# Nanobody design against a VapC family ribonuclease

Target, a VapC toxin family PIN domain ribonuclease from Verrucomicrobiota: MIAQRNADVNEADVVFDTSAILSVIRDEPGADFVEARLEEGASGKLAIAASFVSLIEILYKTIQLADKRRADELVAVIKSWPVEFVHSDEALCIAAGEIKARFLVSFADAFVGATAQRFGALLIHKDPEFESLKSVIKLKALPYKARG

Starting nanobody, numbered sequentially along the chain: QVQLVESGGGLVQAGGSLRLSCAASGNTSKILLVGWYRQTPGSQRELVATISKPAWDSAGNTNYVDSVKGRFTISGDNAKNTVYLQMSSLKPEDTAVYYCNLLKAIKGSYRLYDYWGQGTQVTVSS

A model of the two together, with the target as the first chain:
């Protein structure tokens, strides 16, 4: 059980995009940076959030690329992290819709962007699509994949 | 490669306590999750408790199945590459072989390396 108070006065210093979470799971370049943030979160020195859509993305991608048992295991790992998952409310949906209308980003990335915007948080990501959002959110890009 | 060795099992009366240890050796980098599982004859292995990296001796990085919450505590000692399961208020239904499982990241993959110990028997008499 993860109790979230995102309708109350919640804080987040950073938001992890799905791509940042996956960098740890897949041991990609940038994983050490994200792991260091997780250590800061575990010690209470950093408030970390992620969008609810990241659970959806991780689950379906892992089912497609491996199997359901692995997906369940990975979700359990991620839910054990010191990361607060932000669920939708009407204001978040409107903000995500505005981002989706203005910028060439996926539906999921619009929610991730809206989450970072809500908290004024640094969005940690490994997805070049987020670069178009630099005018409305703070970005930290992890090393992009050179191939595949 | 990683090798896991469980210890600390045995026979104990209901209401008693045991501490299981899982010592890891070999390449222990990039561990995502360490877990305790248990299995009774004729059943599949059942998750009991997990602790994730970054591992801490705090409840913030741990997870438990409902049947053991408040009775079992998982913890780790990074210096010894060892994870513990402190079991208290033991019940006959806790009788099982307990296995340690370690999940490591595989570079560029959604699959994980699964490493399992040999198991240690816990028997709780009524």
């Amino acid at each position: 059980m993860i109790a979230q108070r995102n309708a109350d006065v919640n804080e987040a210093d950073v938001v992890f995009d799905t791509s940042a979470i996956l960098s740890v799971i897949r041991d990609e370049p940038g994983a050490d940076f994200v792991e260091a943030r997780l250590e800061e979160g575990a010690s209470g020195k950093l408030a970390i959030a992620a969008s609810f859509v990241s659970l959806i993305e991780i689950l379906y991608k892992t089912i497609q690329l491996a199997d359901k048992r692995r997906a369940d295991e990975l979700v359990a790992v991620i839910k054990s992290w010191p990361v607060e998952f932000v669920h939708s409310d009407e204001a978040l949906c409107i903000a995500a819709g505005e981002i989706k209308a203005r910028f060439l980003v996926s539906f999921a990335d619009a929610f991730v962007g809206a989450t970072a915007q809500r908290f004024g948080a640094l969005l940690i990501h490994k997805d070049p699509e987020f670069e178009s959002l630099k005018s409305v959110i703070k970005l930290k890009a992890l090393p992009y994949k050179a191939r595949g | 490669q990683v090798q896991l060795v469980e210890s600390g099992g045995g026979l104990v009366q209901a209401g008693g306590s045991l501490r299981l240890s899982c010592a890891a050796s070999g390449n222990t980098s990039k561990i995502l999750l360490v877990g305790w599982y248990r299995q009774t004859p004729g059943s599949q292995r059942e998750l009991v408790a997990t602790i994730s990296k970054p591992a801490w001796d705090s409840a913030g990085n741990t997870n438990y199945v409902d049947s053991v919450k408040g009775r079992f505590t998982i913890s780790g000692d990074n210096a010894k590459n060892t994870v513990y399961l402190q079991m208290s208020s033991l019940k006959p239904e806790d009788t099982a072989v307990y296995y340690c499982n370690l999940l490591k990241a595989i570079k560029g993959s959604y699959r994980l390396y699964d490493y399992w110990g040999q198991g240690t028997q816990v028997t709780v008499s009524s």

All structures and binding effects described here were computed, not measured.

## 1. K30→R and L103→K

With K30→R and L103→K, the predicted interface was far better than the starting design's. In CDR1, R30 kept the lysine's salt bridges to target D27, D32 and E35 and added packing against V24, A31 and E35. In CDR3, L103 had only grazed target R70 and E73, whereas K103 formed a salt bridge with E73. Both changes plausibly suited these acidic sites, and the candidate became the parent.

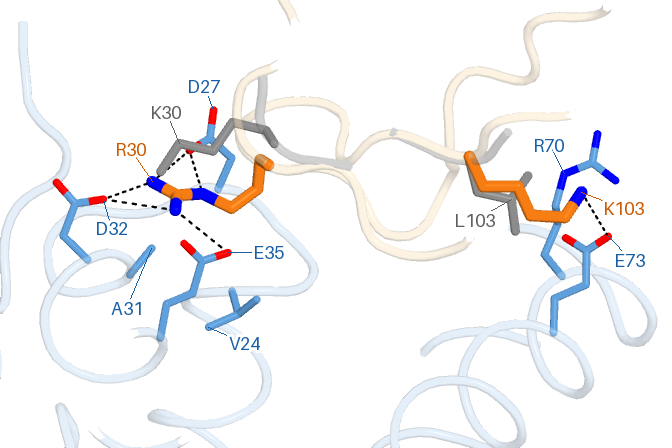
K30→R and L103→K near target D27, D32, E35 and E73, with old side chains gray, new ones orange and target residues blue. Each close-up shows one of several predicted models, with close polar atoms joined by dashes; the description keeps to bonds found in a majority of the models.

## 2. P54→A and S109→D

Following P54→A and S109→D, the target was predicted to be bound better than by the parent. In CDR2, A54 extended the proline's contact with target L38 to E39, while D109 in CDR3 stayed as peripheral as the serine. Binder L32 gained target V77 and framework N61 reached S80 and P82, although binder R30, S52 and K53 lost contacts. Removing proline may have let CDR2 resettle. Both changes were carried forward.

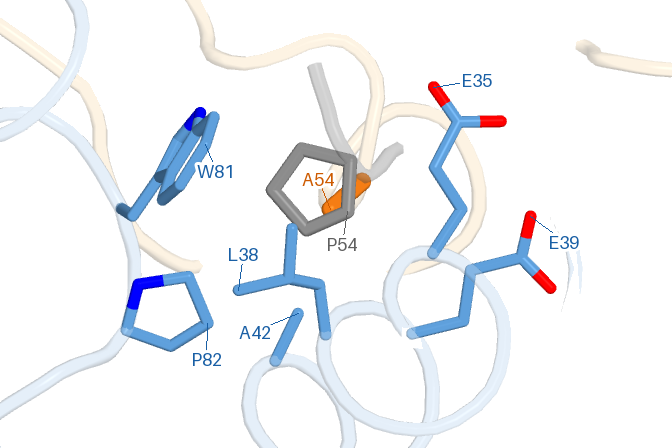
P54→A beside target L38 and E39.

## 3. L33→K and A55→Q

For predicted binding, L33→K with A55→Q was very harmful. The complex could not be modelled reliably, so the parent stayed. Its L33 in CDR1 rested against target V77, while its A55 in CDR2 only brushed A42. A charge against the nonpolar valine was one possible cause.

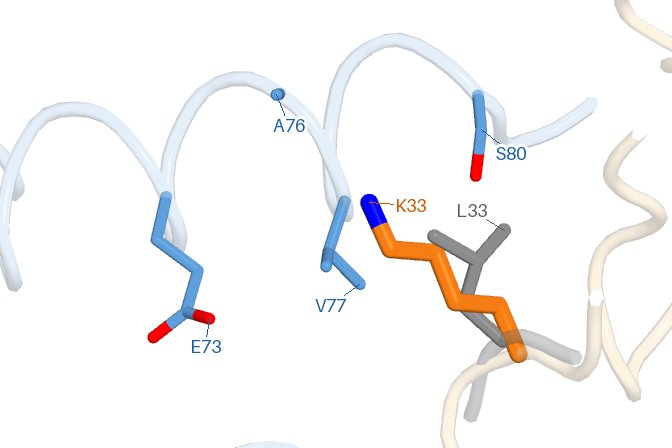
L33→K near target V77, laid onto the parent's pose.

## 4. R111→D and L112→M

The modelled interface with R111→D and L112→M in CDR3 was worse than the parent's. D111 exchanged the arginine's packing against target A66 and R70 for a salt bridge with R70. M112 kept the backbone hydrogen bond to R70 and contact with L74, but shifted from V77 toward R70 and E73. Binder K103 now sat near the like-charged target R70. The new salt bridge apparently did not offset these shifts, and neither change was kept.

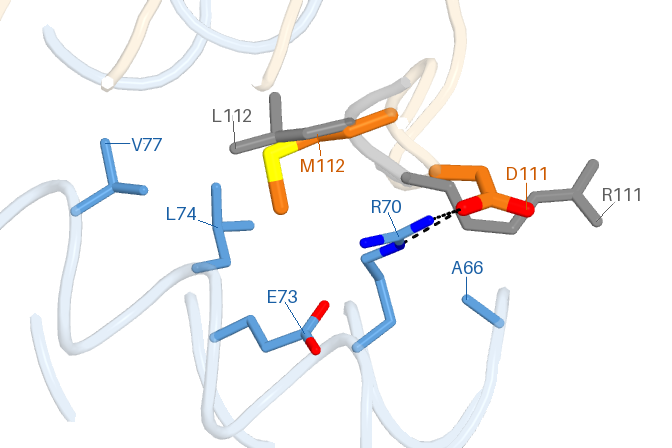
R111→D and L112→M near target A66, R70, L74 and V77.

## 5. S52→D and Y110→T

After S52→D and Y110→T, predicted binding was far worse, and the candidate was dropped. No dependable binding arrangement emerged. In the parent, Y110 in CDR3 lay against target L22, R26, K61, T62 and L65, a surface threonine was probably too small to cover. D52 also put a charge where the CDR2 serine had skimmed target S80 and W81.

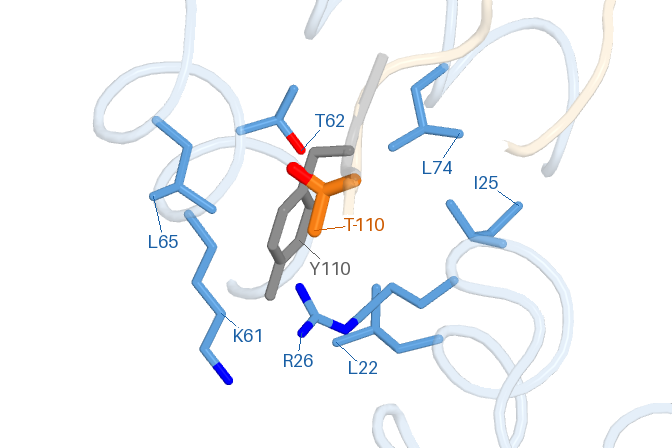
Y110→T among target L22, R26, K61, T62 and L65.

## 6. R30→L and K107→H

Combining R30→L with K107→H greatly harmed predicted binding. L30 still touched target D27 but lost the salt bridges to D27, D32 and E35. In CDR3, H107 hydrogen-bonded to the backbone of target D27, which the lysine had scarcely reached. That bond probably could not replace the charge pairing, and the parent remained.

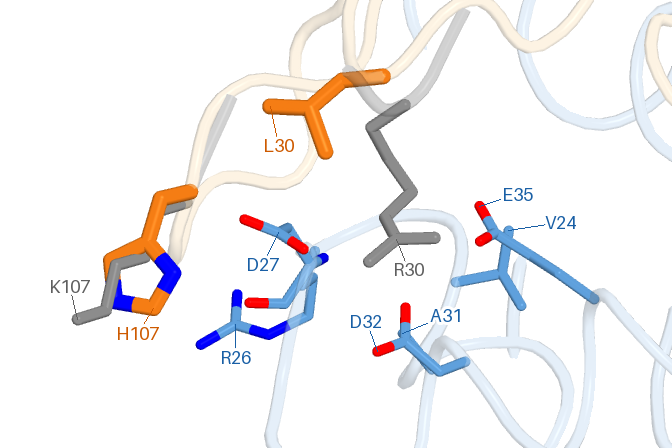
R30→L and K107→H near target D27, D32 and E35.

## 7. K107→N and Y110→L

K107→N with Y110→L gave a worse predicted interface than the parent's. N107 gained a hydrogen bond to the backbone of target D27. L110 retained target R26, T62 and L65 but lost L22 and K61, and binder G108 lost a hydrogen bond to R26. Leucine seemed to fill the tyrosine's site incompletely. The pair was discarded.

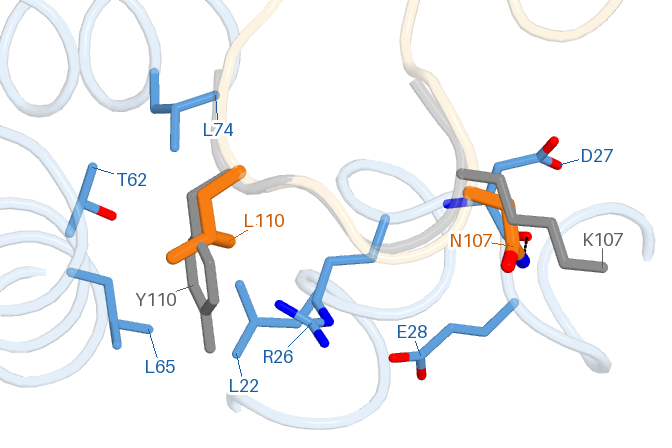
K107→N and Y110→L near target L22, R26, D27, T62 and L65.

## 8. L33→I and G108→T

Following L33→I and G108→T, the target was expected to be bound far worse, so the parent stood. I33 only grazed target V77, where leucine had packed. In CDR3, T108 kept the backbone-to-backbone bond with target R26 but lost the glycine's other hydrogen bond to it. Both new residues branch close to the backbone, which may have hindered a close fit.

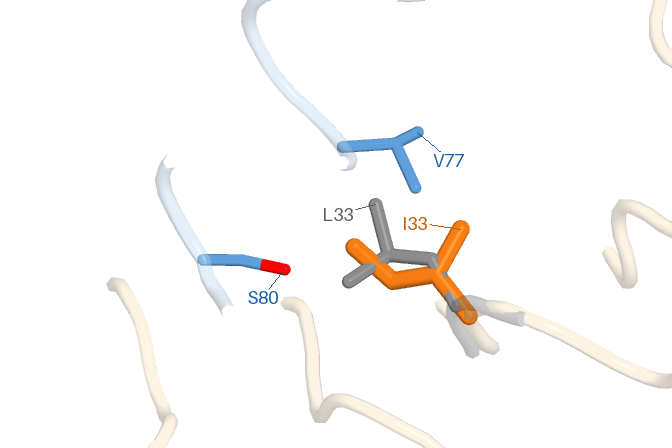
L33→I beside target V77 and S80.

## 9. S52→T and A55→N

For modelled binding, S52→T with A55→N was harmful. T52 gained a hydrogen bond to target S80, while N55, like alanine, made only glancing contact. Binder N61 traded target P82 for S80, L32 lost V77 and A54 lost E39. The bulkier CDR2 residues may have nudged their neighbors out of place, and neither was retained.

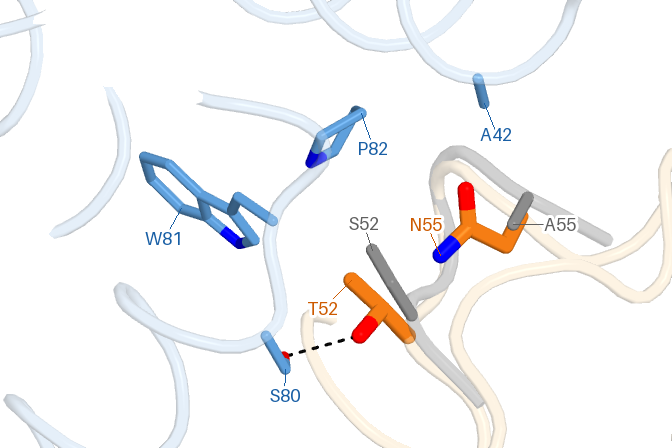
S52→T and A55→N near target A42, S80, W81 and P82.

## 10. R30→L and L112→I

The predicted interface with R30→L and L112→I was far worse than the parent's, which was kept. The binder could not be placed with confidence. Leucine again removed the charge facing target D27, D32 and E35, while isoleucine reshaped a side chain that had met L74 and V77. The resemblance to candidate 6 suggested that position 30 contributed.

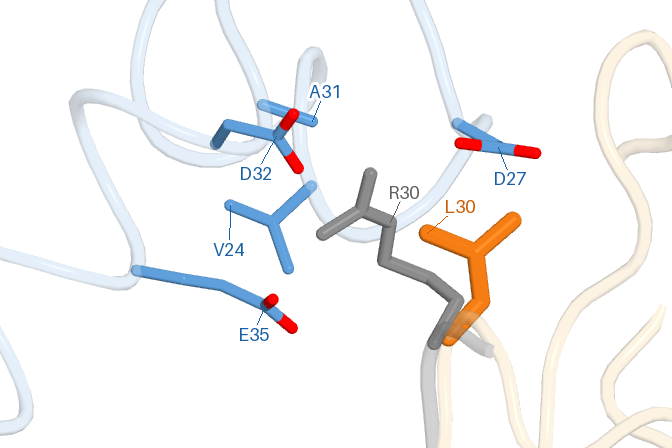
R30→L facing target D27, D32 and E35, overlaid on the parent's pose.

## 11. S29→H and A105→S

With S29→H and A105→S, the target was predicted to be bound better. In CDR1, S29 had made no steady contact, whereas H29 hydrogen-bonded to target D27. In CDR3, S105 replaced the alanine's packing against target I25 with hydrogen bonding to the V24 and I25 backbone. These donors plausibly found available oxygens near the end of a helix. Binder S58 also gained target S43, while L112 lost V77. This candidate became the parent.

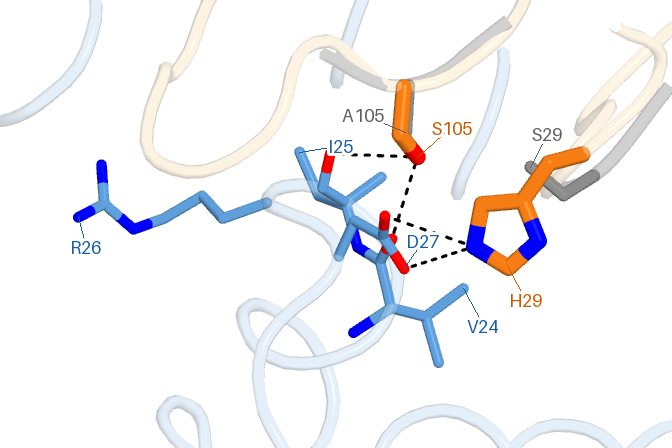
S29→H and A105→S beside target V24, I25 and D27.

## 12. R30→K and R111→I

Together, R30→K and R111→I were very harmful to predicted binding and were not adopted. K30 preserved the salt bridges but lost target A31, and I111 kept target R70 but lost A66. Binder K103 also lost its salt bridge with target E73, and L32 lost I25. The arginines' shape may have mattered, although the damage extended beyond the changed sites.

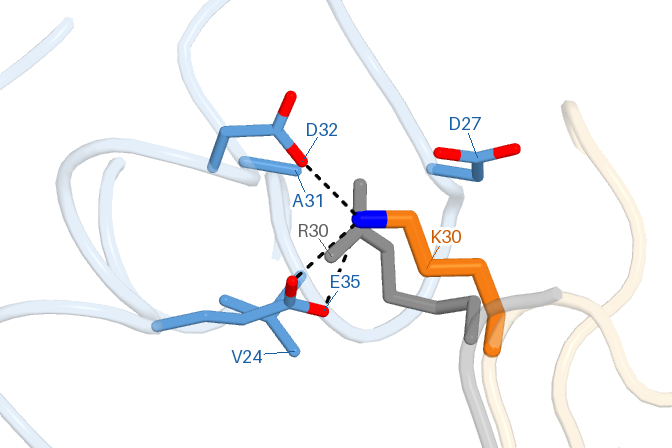
R30→K near target D27, A31, D32 and E35.

## 13. H29→L and Y110→R

H29→L with Y110→R gave a far worse predicted interface, and the parent stayed. No trustworthy complex was obtained. Leucine could not make the histidine's hydrogen bond to target D27. Arginine replaced an aromatic ring with a positive charge near target R26 and K61, where repulsion was plausible.

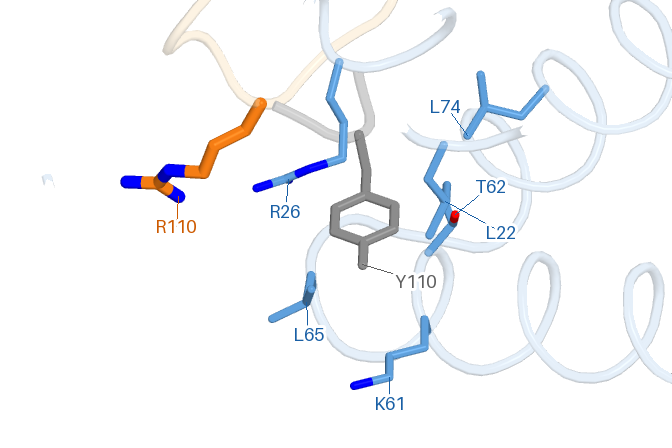
Y110→R near target R26, K61 and L65, laid onto the parent's pose.

## 14. K107→Y and Y110→W

Following K107→Y and Y110→W, the target was expected to be bound worse than by the parent. Y107 added packing against target D27 and E28. W110 kept most of the tyrosine's partners but lost target L74, and binder K103 packed less against E73. These modest shifts did not clearly explain the decline. Both changes were set aside.

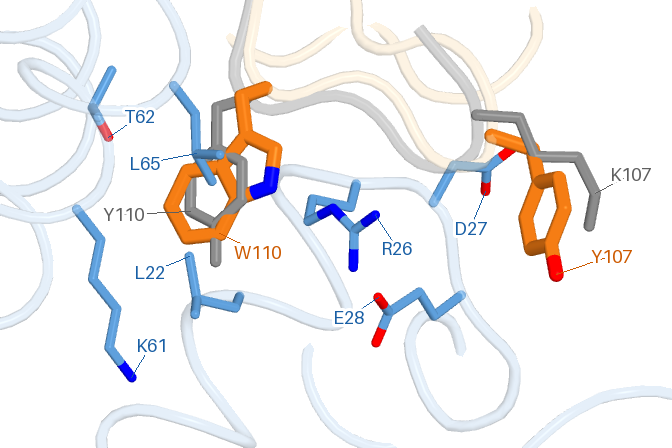
K107→Y and Y110→W near target R26, D27, E28, K61 and L65.

## 15. L33→F and S52→E

For computed binding, L33→F with S52→E was very harmful, and the parent was retained. The binder's placement was too uncertain to assign contacts. Parent L33 had rested against target V77 and S52 against S80, so a rigid ring and a longer, charged side chain may have crowded this stretch of helix.

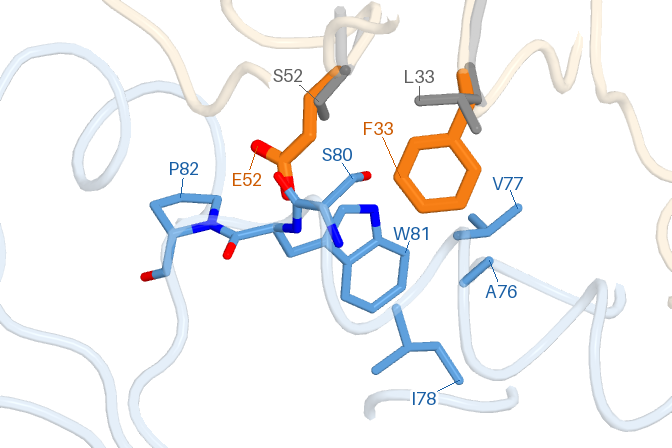
L33→F and S52→E near target V77 and S80, overlaid on the parent's pose.

## What this target wants from a binder

Candidate 11 was the best overall, with predicted binding far better than the starting design's. It carried S29→H, K30→R, P54→A, L103→K, A105→S and S109→D.

Final sequence: QVQLVESGGGLVQAGGSLRLSCAASGNTHRILLVGWYRQTPGSQRELVATISKAAWDSAGNTNYVDSVKGRFTISGDNAKNTVYLQMSSLKPEDTAVYYCNLKKSIKGDYRLYDYWGQGTQVTVSS

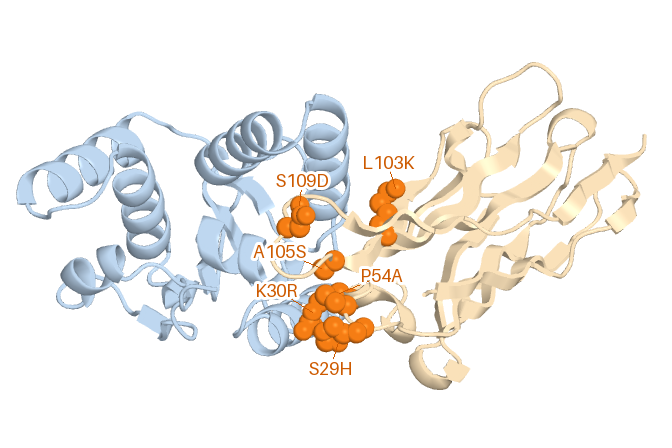
The final complex, with the target pale blue, the binder pale orange and side chains that differ from the start as orange spheres.

Because changes came in pairs, preferences at single positions remained inferences. The predictions favored positive charge opposite the target's acidic residues: binder R30 against D27, D32 and E35, and K103 against E73. They also favored hydrogen-bond donors at binder 29 and 105, facing target D27 and the V24–I25 backbone, with G108 bonding to R26.

The favored packing came from binder Y110 across target L22, R26, K61, T62, L65 and L74, supported by R111 against A66 and R70. Leucines at binder 32, 33 and 112 covered target I25, V77 and L74. Small residues suited CDR2, with S52 against target S80 and A54 against L38 and E39.

The predictions disfavored every candidate that replaced binder R30, L33, S52, G108, Y110, R111 or L112. An added hydrogen bond or salt bridge was generally not enough when established contacts were lost with it.